Antibody design against a polyketide cyclase from Oxalobacteraceae

Target polyketide cyclase: MSDTTTLKETATAFLRLTAGGQVDDAFARYAAPGFRHHNPYFAADVATLRAAMKENAVRFPHMVYEVQRAIAEGPLVAVHARAVMEEGGMELATVHILRFEEGRIAEMWDIAQAAPVPMANRDGMF

Starting antibody Fv, with heavy and light chains each numbered sequentially: VH: EVQLQQSGPVLVKPGASVKISCKASGYTFTRHFMHWVRQSNGKSLEWIGRIFPEEGHTSYKHNFKDKASLTVDKSSSTAYMELHSLTSEDSAVYYCARDEFAYWGQGTTLTVSS VL: QAVVTQESALTTSPGETVTLTCRSSTGAGGDLLYLNWVQEKPDHLFTGLIAGFGSRNPGVPARFSGSLIGDKAALTITGAQTEDEAIYFCALLHNDEFVFGGGTKLTVL

Computed backbone of the complex, before any changes:
């Protein structure tokens, strides 16, 4: 496998585990020491973000997280995904950008966009 | 069924501290944020802070950082809020709420008499 | 810093569709993804209706829905019932702090 193929697989595995509530396992397996996050809705300490991920999974045990595509450039991977917390809830388009150091995730950015209802764009978000 | 049972009403003098309890049942206590919110004079709600019981991790609204201290006792599934240096302006009904505000306790009335 | 603005009062009739709105002074649409709706009935009976991402909490009737309309969050009650007469608060996550709006008193006549 190429380095970019391995990084894409690691990125999607991390995101699937955290979305599924296996947060401590995901961080133990794939996160570098000193992991930093840039979610603007939480304090910079990773403990706050990890707690929110754990609660989200318990609250929404039927959450759908579907990877649409992943793009890699050097140590960076961008993962585009569809997320729905529960049937009938908002459909989300998410992008996570993960920066790797020595094969482990050192830094993460996240962006989300909710589907408007109704949606004028007939081609949708995906 | 989720239940949050708070301690009873409190009357104290200015300058005192008080500790309000919130006993949780019907769910996995350690896996959900517990929030604290107050309502004064039937006005808007004020968020005070939250705690994640698994680790004891806390976040506070800026103006409550020196006013409130949040803790938990995991063995009894009980969250606590200690309020410090009370003034008459702290008189309010204080609520615990699970998650981003799905289930609420019955409220604890705090009266700080002058 | 964020100020959250809601209508002070609205009136509707049984069977009508009514929409309550909530706006942040920051104006950022992304802030509204973490917006919640809470219902207060008489004697301080609080119930969370909508969690972040427009998700209804367990046991909340399907007539309640959360959405985004422009720069506002919206709580829509489709087919309002007399029991929906209450005060409705929104709560917004901003800079790791929650900010509540002033509440909308909904009257159902």
């Amino acid at each position: 496998m190429s380095d970019t193929t391995t990084l894409k697989e690691t990125a999607t595995a991390f995101l699937r585990l955290t979305a599924g509530g296996q947060v401590d396992d995901a961080f133990a397996r794939y996160a570098a020491p000193g992991f930093r996050h840039h979610n603007p809705y939480f304090a910079a300490d990773v403990a706050t973000l990890r707690a929110a991920m754990k609660e989200n999974a318990v609250r929404f045990p039927h959450m759908v997280y579907e990877v649409q595509r992943a793009i890699a450039e050097g140590p960076l991977v961008a993962v585009h995904a569809r997320a729905v917390m529960e049937e009938g809830g908002m459909e989300l388009a998410t992008v996570h950008i993960l920066r790797f150091e020595e094969g482990r995730i050192a830094e993460m950015w996240d962006i989300a966009q909710a589907a408007p209802v109704p949606m004028a764009n007939r081609d949708g978000m995906f | 069924e989720v239940q949050l049972q708070q301690s009873g009403p409190v009357l104290v003098k200015p300058g005192a501290s008080v500790k309000i309890s919130c006993k949780a049942s019907g769910y996995t206590f350690t896996r959900h944020f517990m929030h604290w919110v107050r309502q004064s004079n039937g006005k808007s709600l004020e968020w005070i802070g939250r705690i994640f019981p698994e680790e004891g991790h806390t976040s506070y609204k800026h103006n409550f950082k020196d006013k409130a201290s949040l803790t938990v006792d995991k063995s009894s599934s009980t969250a606590y809020m200690e309020l410090h240096s009370l003034t008459s302006e702290d008189s309010a009904v204080y609520y615990c709420a699970r998650d981003e505000f799905a289930y609420w306790g019955q409220g604890t009335t705090l009266t700080v008499s002058s | 810093q964020a100020v959250v603005t809601q209508e002070s009062a609205l009136t509707t009739s049984p069977g009508e569709t009514v929409t309550l709105t909530c706006r942040s002074s920051t104006g950022a649409g992304g802030d509204l993804l973490y917006l919640n709706w809470v219902q207060e009935k008489p004697d301080h009976l609080f119930t969370g209706l909508i969690a972040g991402f427009g998700s209804r909490n367990p046991g909340v009737p399907a007539r309640f829905s959360g959405s985004l309309i422009g720069d506002k969050a919206a709580l829509t009650i489709t087919g309002a019932q007399t029991e929906d007469e209450a005060i409705y608060f929104c709560a917004l996550l901003h800079n790791d702090e929650f900010v509540f709006g002033g509440g909308t008193k909904l009257t159902v006549l």

All structures and outcomes here come from computer prediction of the interface, and none has been measured.

Round 1. Problem: What happens when heavy H32N/F52I/E55M/D99N alters all three heavy-chain CDRs? Solution: Predicted affinity decreases sharply, and the starting design stays. In that design, heavy H32 rests on target V58 and heavy F52 on target A51 and K54, while heavy E55 and D99 form salt bridges with target K54 and R59, respectively. The variant cannot be placed reliably on the target, so its contacts are unknown. Giving up two rings and two charges at once may be too much, but no single replacement can be blamed.

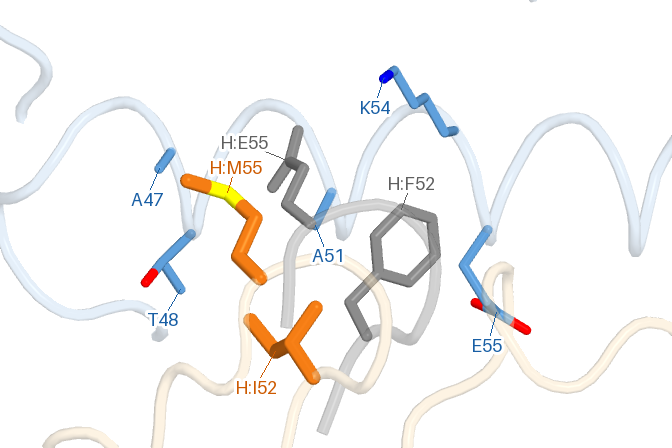
Heavy F52I/E55M near target A51, K54 and E55, with old side chains in gray, new ones in orange and target residues in blue. Throughout, dashed lines are the polar contacts of just the one model drawn; the text counts only contacts that most of the models share.

Round 2. Problem: How does heavy E100N, an acid-to-amide replacement in CDR-H3, fare? Solution: It is predicted to be harmless but no help, and is not kept. Heavy E100 sits near the like charge of target E55, which the neutral asparagine only grazes. Any relief from repulsion may be offset elsewhere: although other contacts form, heavy F33 loses its backbone hydrogen bond to target E55, and light L33 leaves target A114.

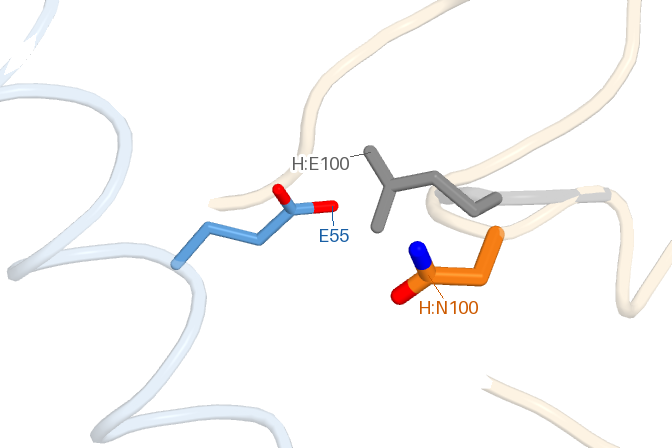
Heavy E100N beside target E55.

Round 3. Problem: What follows from combining heavy F33W/D99A, in CDR-H1 and H3, with light Y34R/S55D, in CDR-L1 and L2? Solution: The combination underperforms in silico and is dropped. Heavy W33 still touches target A51 and E55, but loses target A52 and the backbone hydrogen bond. Heavy A99 gives up the salt bridge to target R59, and light R34 keeps target Y41 but loses F42. Light D55 lies against target F60 and E86, as the serine does. The thinner contacts may explain the result, though their shares cannot be separated.

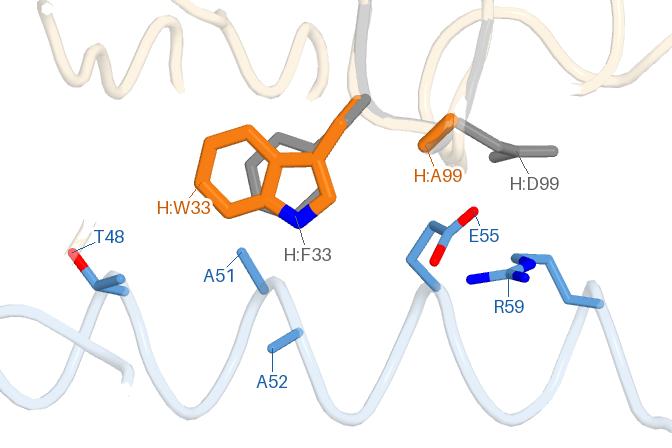
Heavy F33W/D99A with target A51, A52, E55 and R59.

Round 4. Problem: What is the effect of heavy F33L/D99E together with light G30R/G54R, in CDR-L1 and L2? Solution: The set is predicted to weaken binding greatly and is discarded. Beforehand, heavy F33 covers target A51, A52 and E55, heavy D99 pairs with target R59, the light G30 backbone bonds to target Y41, and light G54 skims target M90. No dependable binding arrangement emerges afterward. Losing a ring, lengthening an acid or crowding arginines into glycine sites could each contribute.

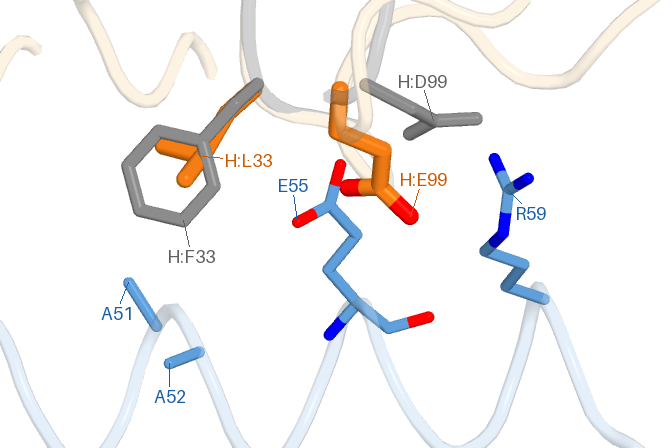
Heavy F33L/D99E laid onto the earlier design's pose, with target A51, A52, E55 and R59.

Round 5. Problem: Light D96E lengthens a CDR-L3 acid by one carbon; what results? Solution: A predicted loss, so aspartate stays. Both acids lie against target F42 and A43, and glutamate adds a hydrogen bond to the A43 backbone. However, nearby light L93 loses contact with target F42, which suggests that this nonpolar packing is worth more than the extra bond.

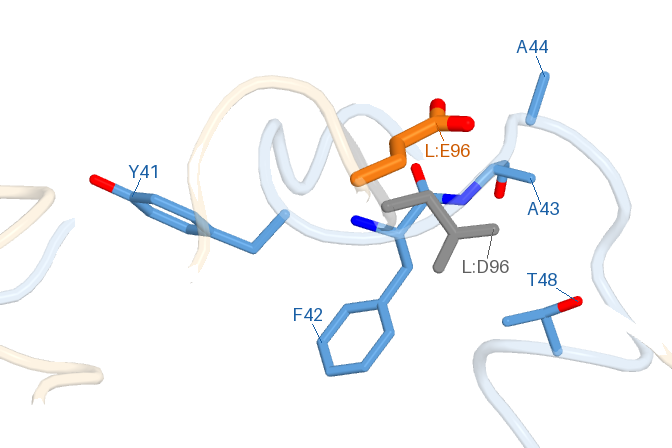
Light D96E with target Y41, F42 and A43.

Round 6. Problem: How does the design respond to heavy E54T in CDR-H2 plus light L33F/L93S/D96K in CDR-L1 and L3? Solution: These replacements are predicted to be very harmful, and none is retained. Originally, heavy E54 forms a salt bridge with target K54, light L33 meets target A112 and A114, and light L93 and D96 together cover target Y41, F42 and A43. The variant's placement is too uncertain to read. Changing charge or size at all three patches plausibly disrupts the fit.

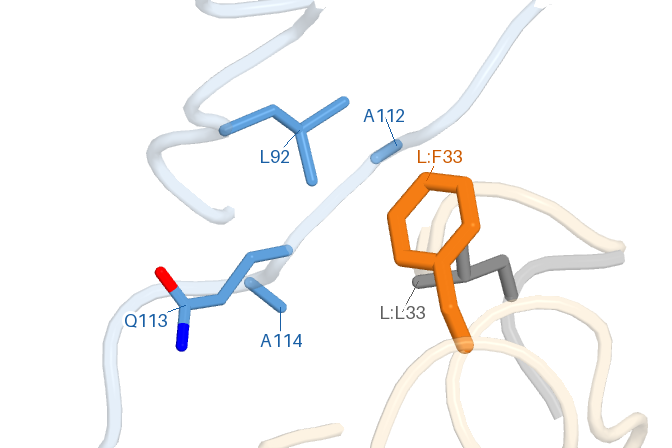
Light L33F with target L92, A112 and A114.

Round 7. Problem: What do heavy R31N in CDR-H1 and light Y34R/F53S/R56Y in CDR-L1 and L2 do together? Solution: Predicted affinity is about unchanged, and the starting design remains the best design so far. Heavy N31 keeps target V58 but loses K54, light R34 lets go of target Y41 and F42, and light Y56 lacks the earlier backbone bond to target E86. Light S53 trades the ring's contacts with target M85 and L92 for packing and a backbone-to-backbone hydrogen bond with target M90. That new attachment may compensate for the losses.

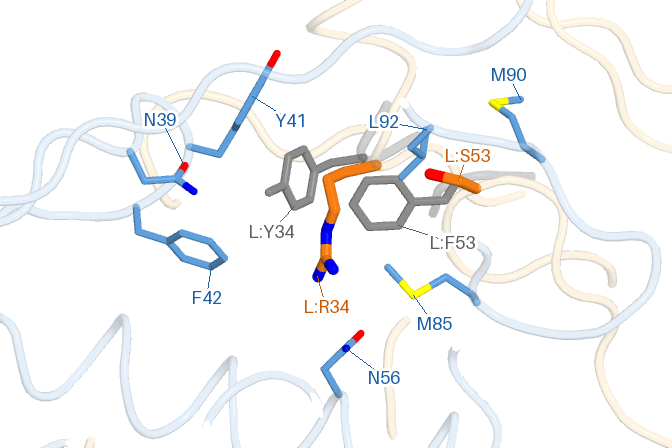
Light Y34R/F53S with target Y41, F42, M85, M90 and L92.

Round 8. Problem: How does heavy F33Y in CDR-H1, paired with light S55M in CDR-L2, compare? Solution: The pair performs about equally in silico and is not adopted. Heavy Y33 keeps target A51 and E55 but loses A52 and the backbone hydrogen bond. The longer light M55 reaches target M85 and G89 as well as F60 and E86. Other light-chain packing shifts, and light G30 and D31 lose backbone bonds to target Y41, so gains and losses appear to cancel.

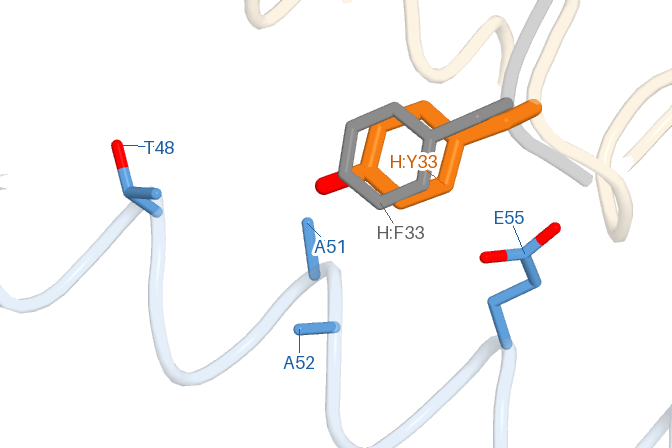
Heavy F33Y with target A51, A52 and E55.

Round 9. Problem: What does heavy E100I, a branched nonpolar replacement in CDR-H3, do? Solution: It is predicted to strengthen binding and becomes the best design so far. The acid near target E55 is gone, and isoleucine makes no consistent target contact in this model. Asparagine removes the same charge in round 2 without benefit, so relief of repulsion is an incomplete explanation. Isoleucine's shape or nonpolar character may suit the loop, but the contacts do not settle this.

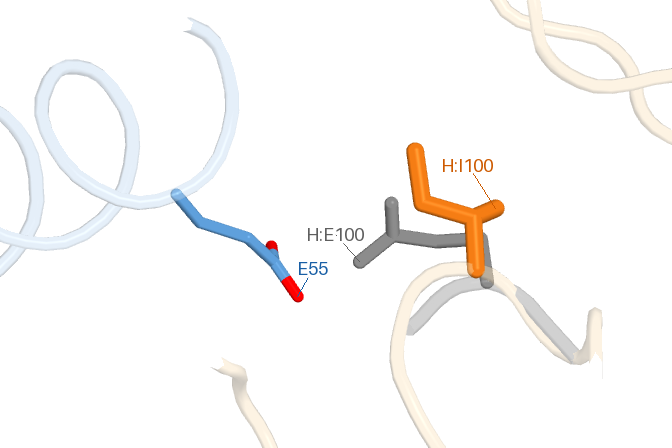
Heavy E100I beside target E55.

Round 10. Problem: With heavy I100 in place, what comes of heavy F52D in CDR-H2? Solution: Predicted affinity decreases, and phenylalanine is retained. Its ring lies against target A51 and K54, whereas the short aspartate hardly reaches K54 despite their opposite charges. Heavy H35 and R50 gain polar contacts with target E55, but heavy H57 loses a hydrogen bond to target T48, and heavy E55 nears the like charge of target D24. This site seems to need packing more than a complementary charge.

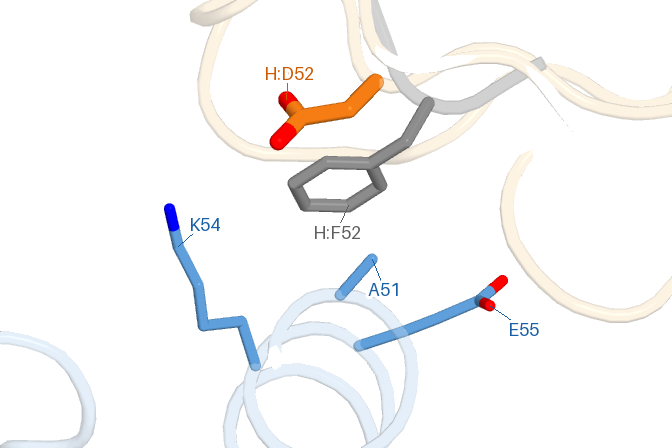
Heavy F52D with target A51, K54 and E55.

Round 11. Problem: What is the outcome when light L93Y puts an aromatic ring in CDR-L3? Solution: The predicted loss is large, so leucine stays. Leucine touches both target Y41 and F42. Tyrosine keeps Y41 and hydrogen bonds to its backbone, but no longer touches F42. As in round 5, a new hydrogen bond accompanies the loss of this contact, suggesting that leucine's fit against both rings matters more.

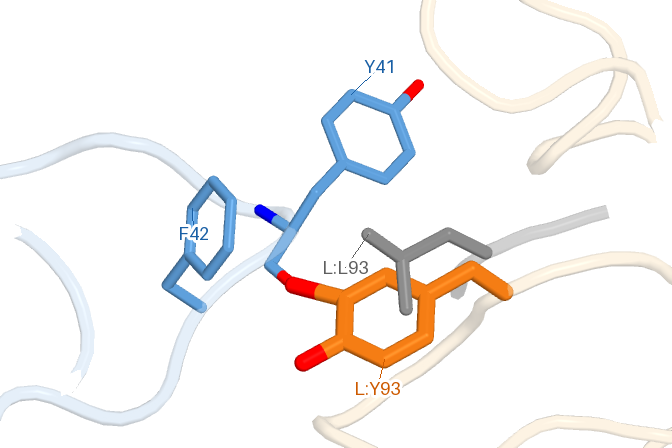
Light L93Y with target Y41 and F42.

Round 12. Problem: How do the neighboring CDR-H1 replacements heavy R31K/H32Y fare? Solution: They outperform the best design so far in silico, and both are carried forward. Lysine preserves arginine's charge and its contact with target V58. Tyrosine, larger than histidine, spans target E55 as well as V58. Elsewhere, heavy H57 bonds to target D45, heavy D99 regains its salt bridge with target R59 and light L32 meets target M90, while light D31 loses a backbone bond to target Y41. The broader ring may help, but neither replacement is tested alone.

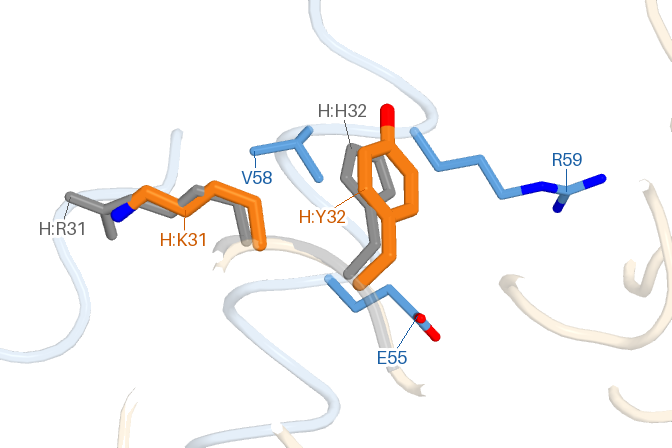
Heavy R31K/H32Y with target E55, V58 and R59.

Round 13. Problem: What happens with heavy F33I/E54W, in CDR-H1 and H2, and light F53I/L93M, in CDR-L2 and L3? Solution: Binding is predicted to weaken severely, and the set is dropped. Before the change, heavy F33 contacts target A51 and E55, heavy E54 pairs with target K54, light F53 nestles among target F60, M85 and L92, and light L93 meets target Y41 and F42. The variant yields no trustworthy complex, so lost ring packing and the missing acid are only possible causes.

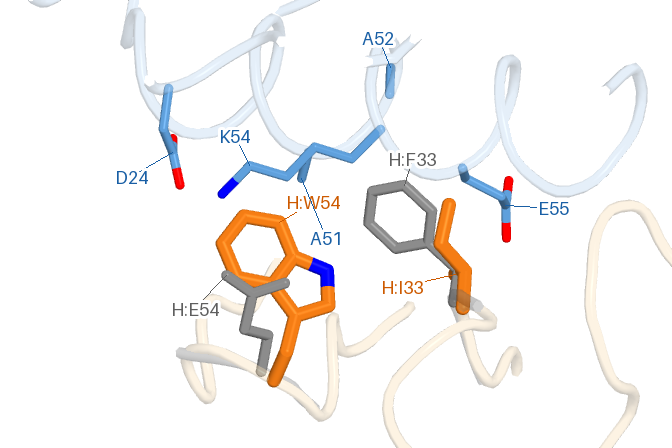
Heavy F33I/E54W laid onto the earlier design's pose, with target D24, A51, K54 and E55.

Round 14. Problem: What does light L33D, a leucine-to-acid replacement in CDR-L1, bring? Solution: It is predicted to be strongly harmful and is not kept. Leucine touches target L92 at this stage, while aspartate finds no stable partner. Because the leucine's contacts vary between designs, the cost may come less from one lost contact than from placing a charge beside nonpolar target M90, L92, A112 and A114.

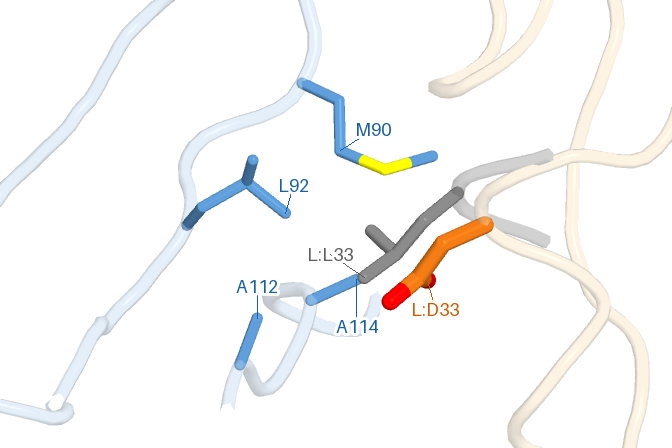
Light L33D with target M90, L92, A112 and A114.

Round 15. Problem: How does heavy F33Y in CDR-H1 fare alongside light D96N in CDR-L3? Solution: The pair underperforms by a wide margin in silico and is set aside. Both residues keep their predecessors' contacts, and light N96 adds a hydrogen bond to the target A43 backbone. Light G30 and D31 gain backbone bonds to target Y41, but light L32, L33 and F53 lose target M90, L92 and F60, respectively. That lost packing may contribute, without clearly explaining so large a drop. Round 8 tolerates heavy F33Y in a different setting, which casts suspicion on light D96N but does not isolate it.

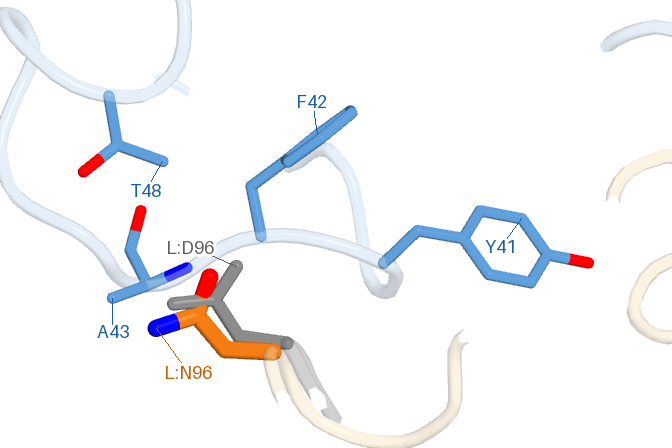
Light D96N with target Y41, F42 and A43.

Round 16. Problem: What results from heavy D99G in CDR-H3 with light L32G/S55R/F98Y, spread over the light-chain CDRs? Solution: Predicted affinity increases, and all four are kept. Light S55 hydrogen bonds to target E86, whereas arginine forms a salt bridge there and still rests on target F60, despite nearing the positive target R59. Heavy G99 sheds both the salt bridge to target R59 and the repulsion from target E55. Light G32 largely releases target M90, and light residue 98 has no lasting target contact before or after. Meanwhile, light F53 picks up target M90, the light G52 backbone bonds to target R59, and light L33 leaves target L92. Better charge matching and more room for the loops are plausible reasons, but the credit belongs to the set.

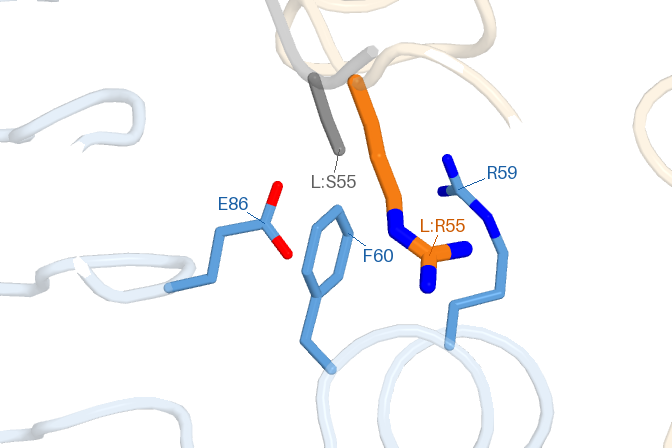
Light S55R with target R59, F60 and E86.

The best design overall carries heavy R31K/H32Y/D99G/E100I and light L32G/S55R/F98Y. It shows a large predicted gain over the start, and its interface is modelled with confidence.

Final sequence: VH: EVQLQQSGPVLVKPGASVKISCKASGYTFTKYFMHWVRQSNGKSLEWIGRIFPEEGHTSYKHNFKDKASLTVDKSSSTAYMELHSLTSEDSAVYYCARGIFAYWGQGTTLTVSS VL: QAVVTQESALTTSPGETVTLTCRSSTGAGGDGLYLNWVQEKPDHLFTGLIAGFGRRNPGVPARFSGSLIGDKAALTITGAQTEDEAIYFCALLHNDEYVFGGGTKLTVL

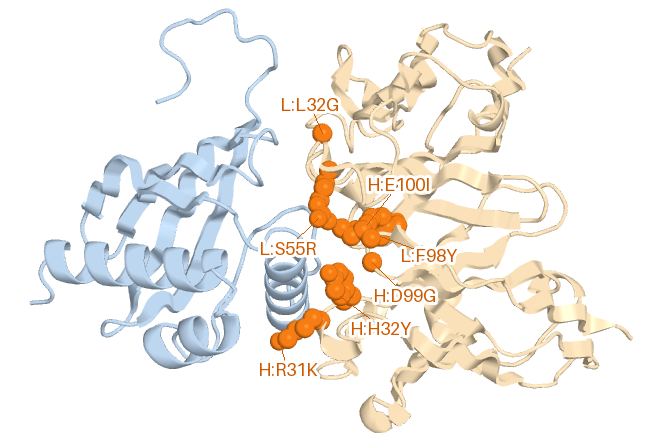
The whole final complex, with the target in pale blue, the binder in pale orange and side chains that differ from the start as orange spheres.

On the heavy chain, the predictions favor aromatic side chains along the target helix running through A51 to V58, supplied by heavy Y32, F33 and F52. Around them, heavy K31 touches target V58, acidic heavy E54 pairs with target K54, and heavy H57 hydrogen bonds to target D45 and T48. Near target E55 and R59, the favored CDR-H3 has uncharged heavy G99 and I100, the latter ending up against R59.

On the light chain, they favor leucine at 93 and aspartate at 96 against target Y41, F42 and A43, supported by light D31 and Y34. Light F53 covers nonpolar target F60, M85, M90 and L92, although it and light Y34 can be replaced in one combination at no clear cost. Positive light R55 complements target E86, and light 33 appears best left nonpolar.

The predictions argue against aspartate at heavy 52 or light 33, tyrosine at light 93 and a longer acid at light 96. Changing several contact residues at once is usually costly here, and an added hydrogen bond does not reliably make up for lost nonpolar packing.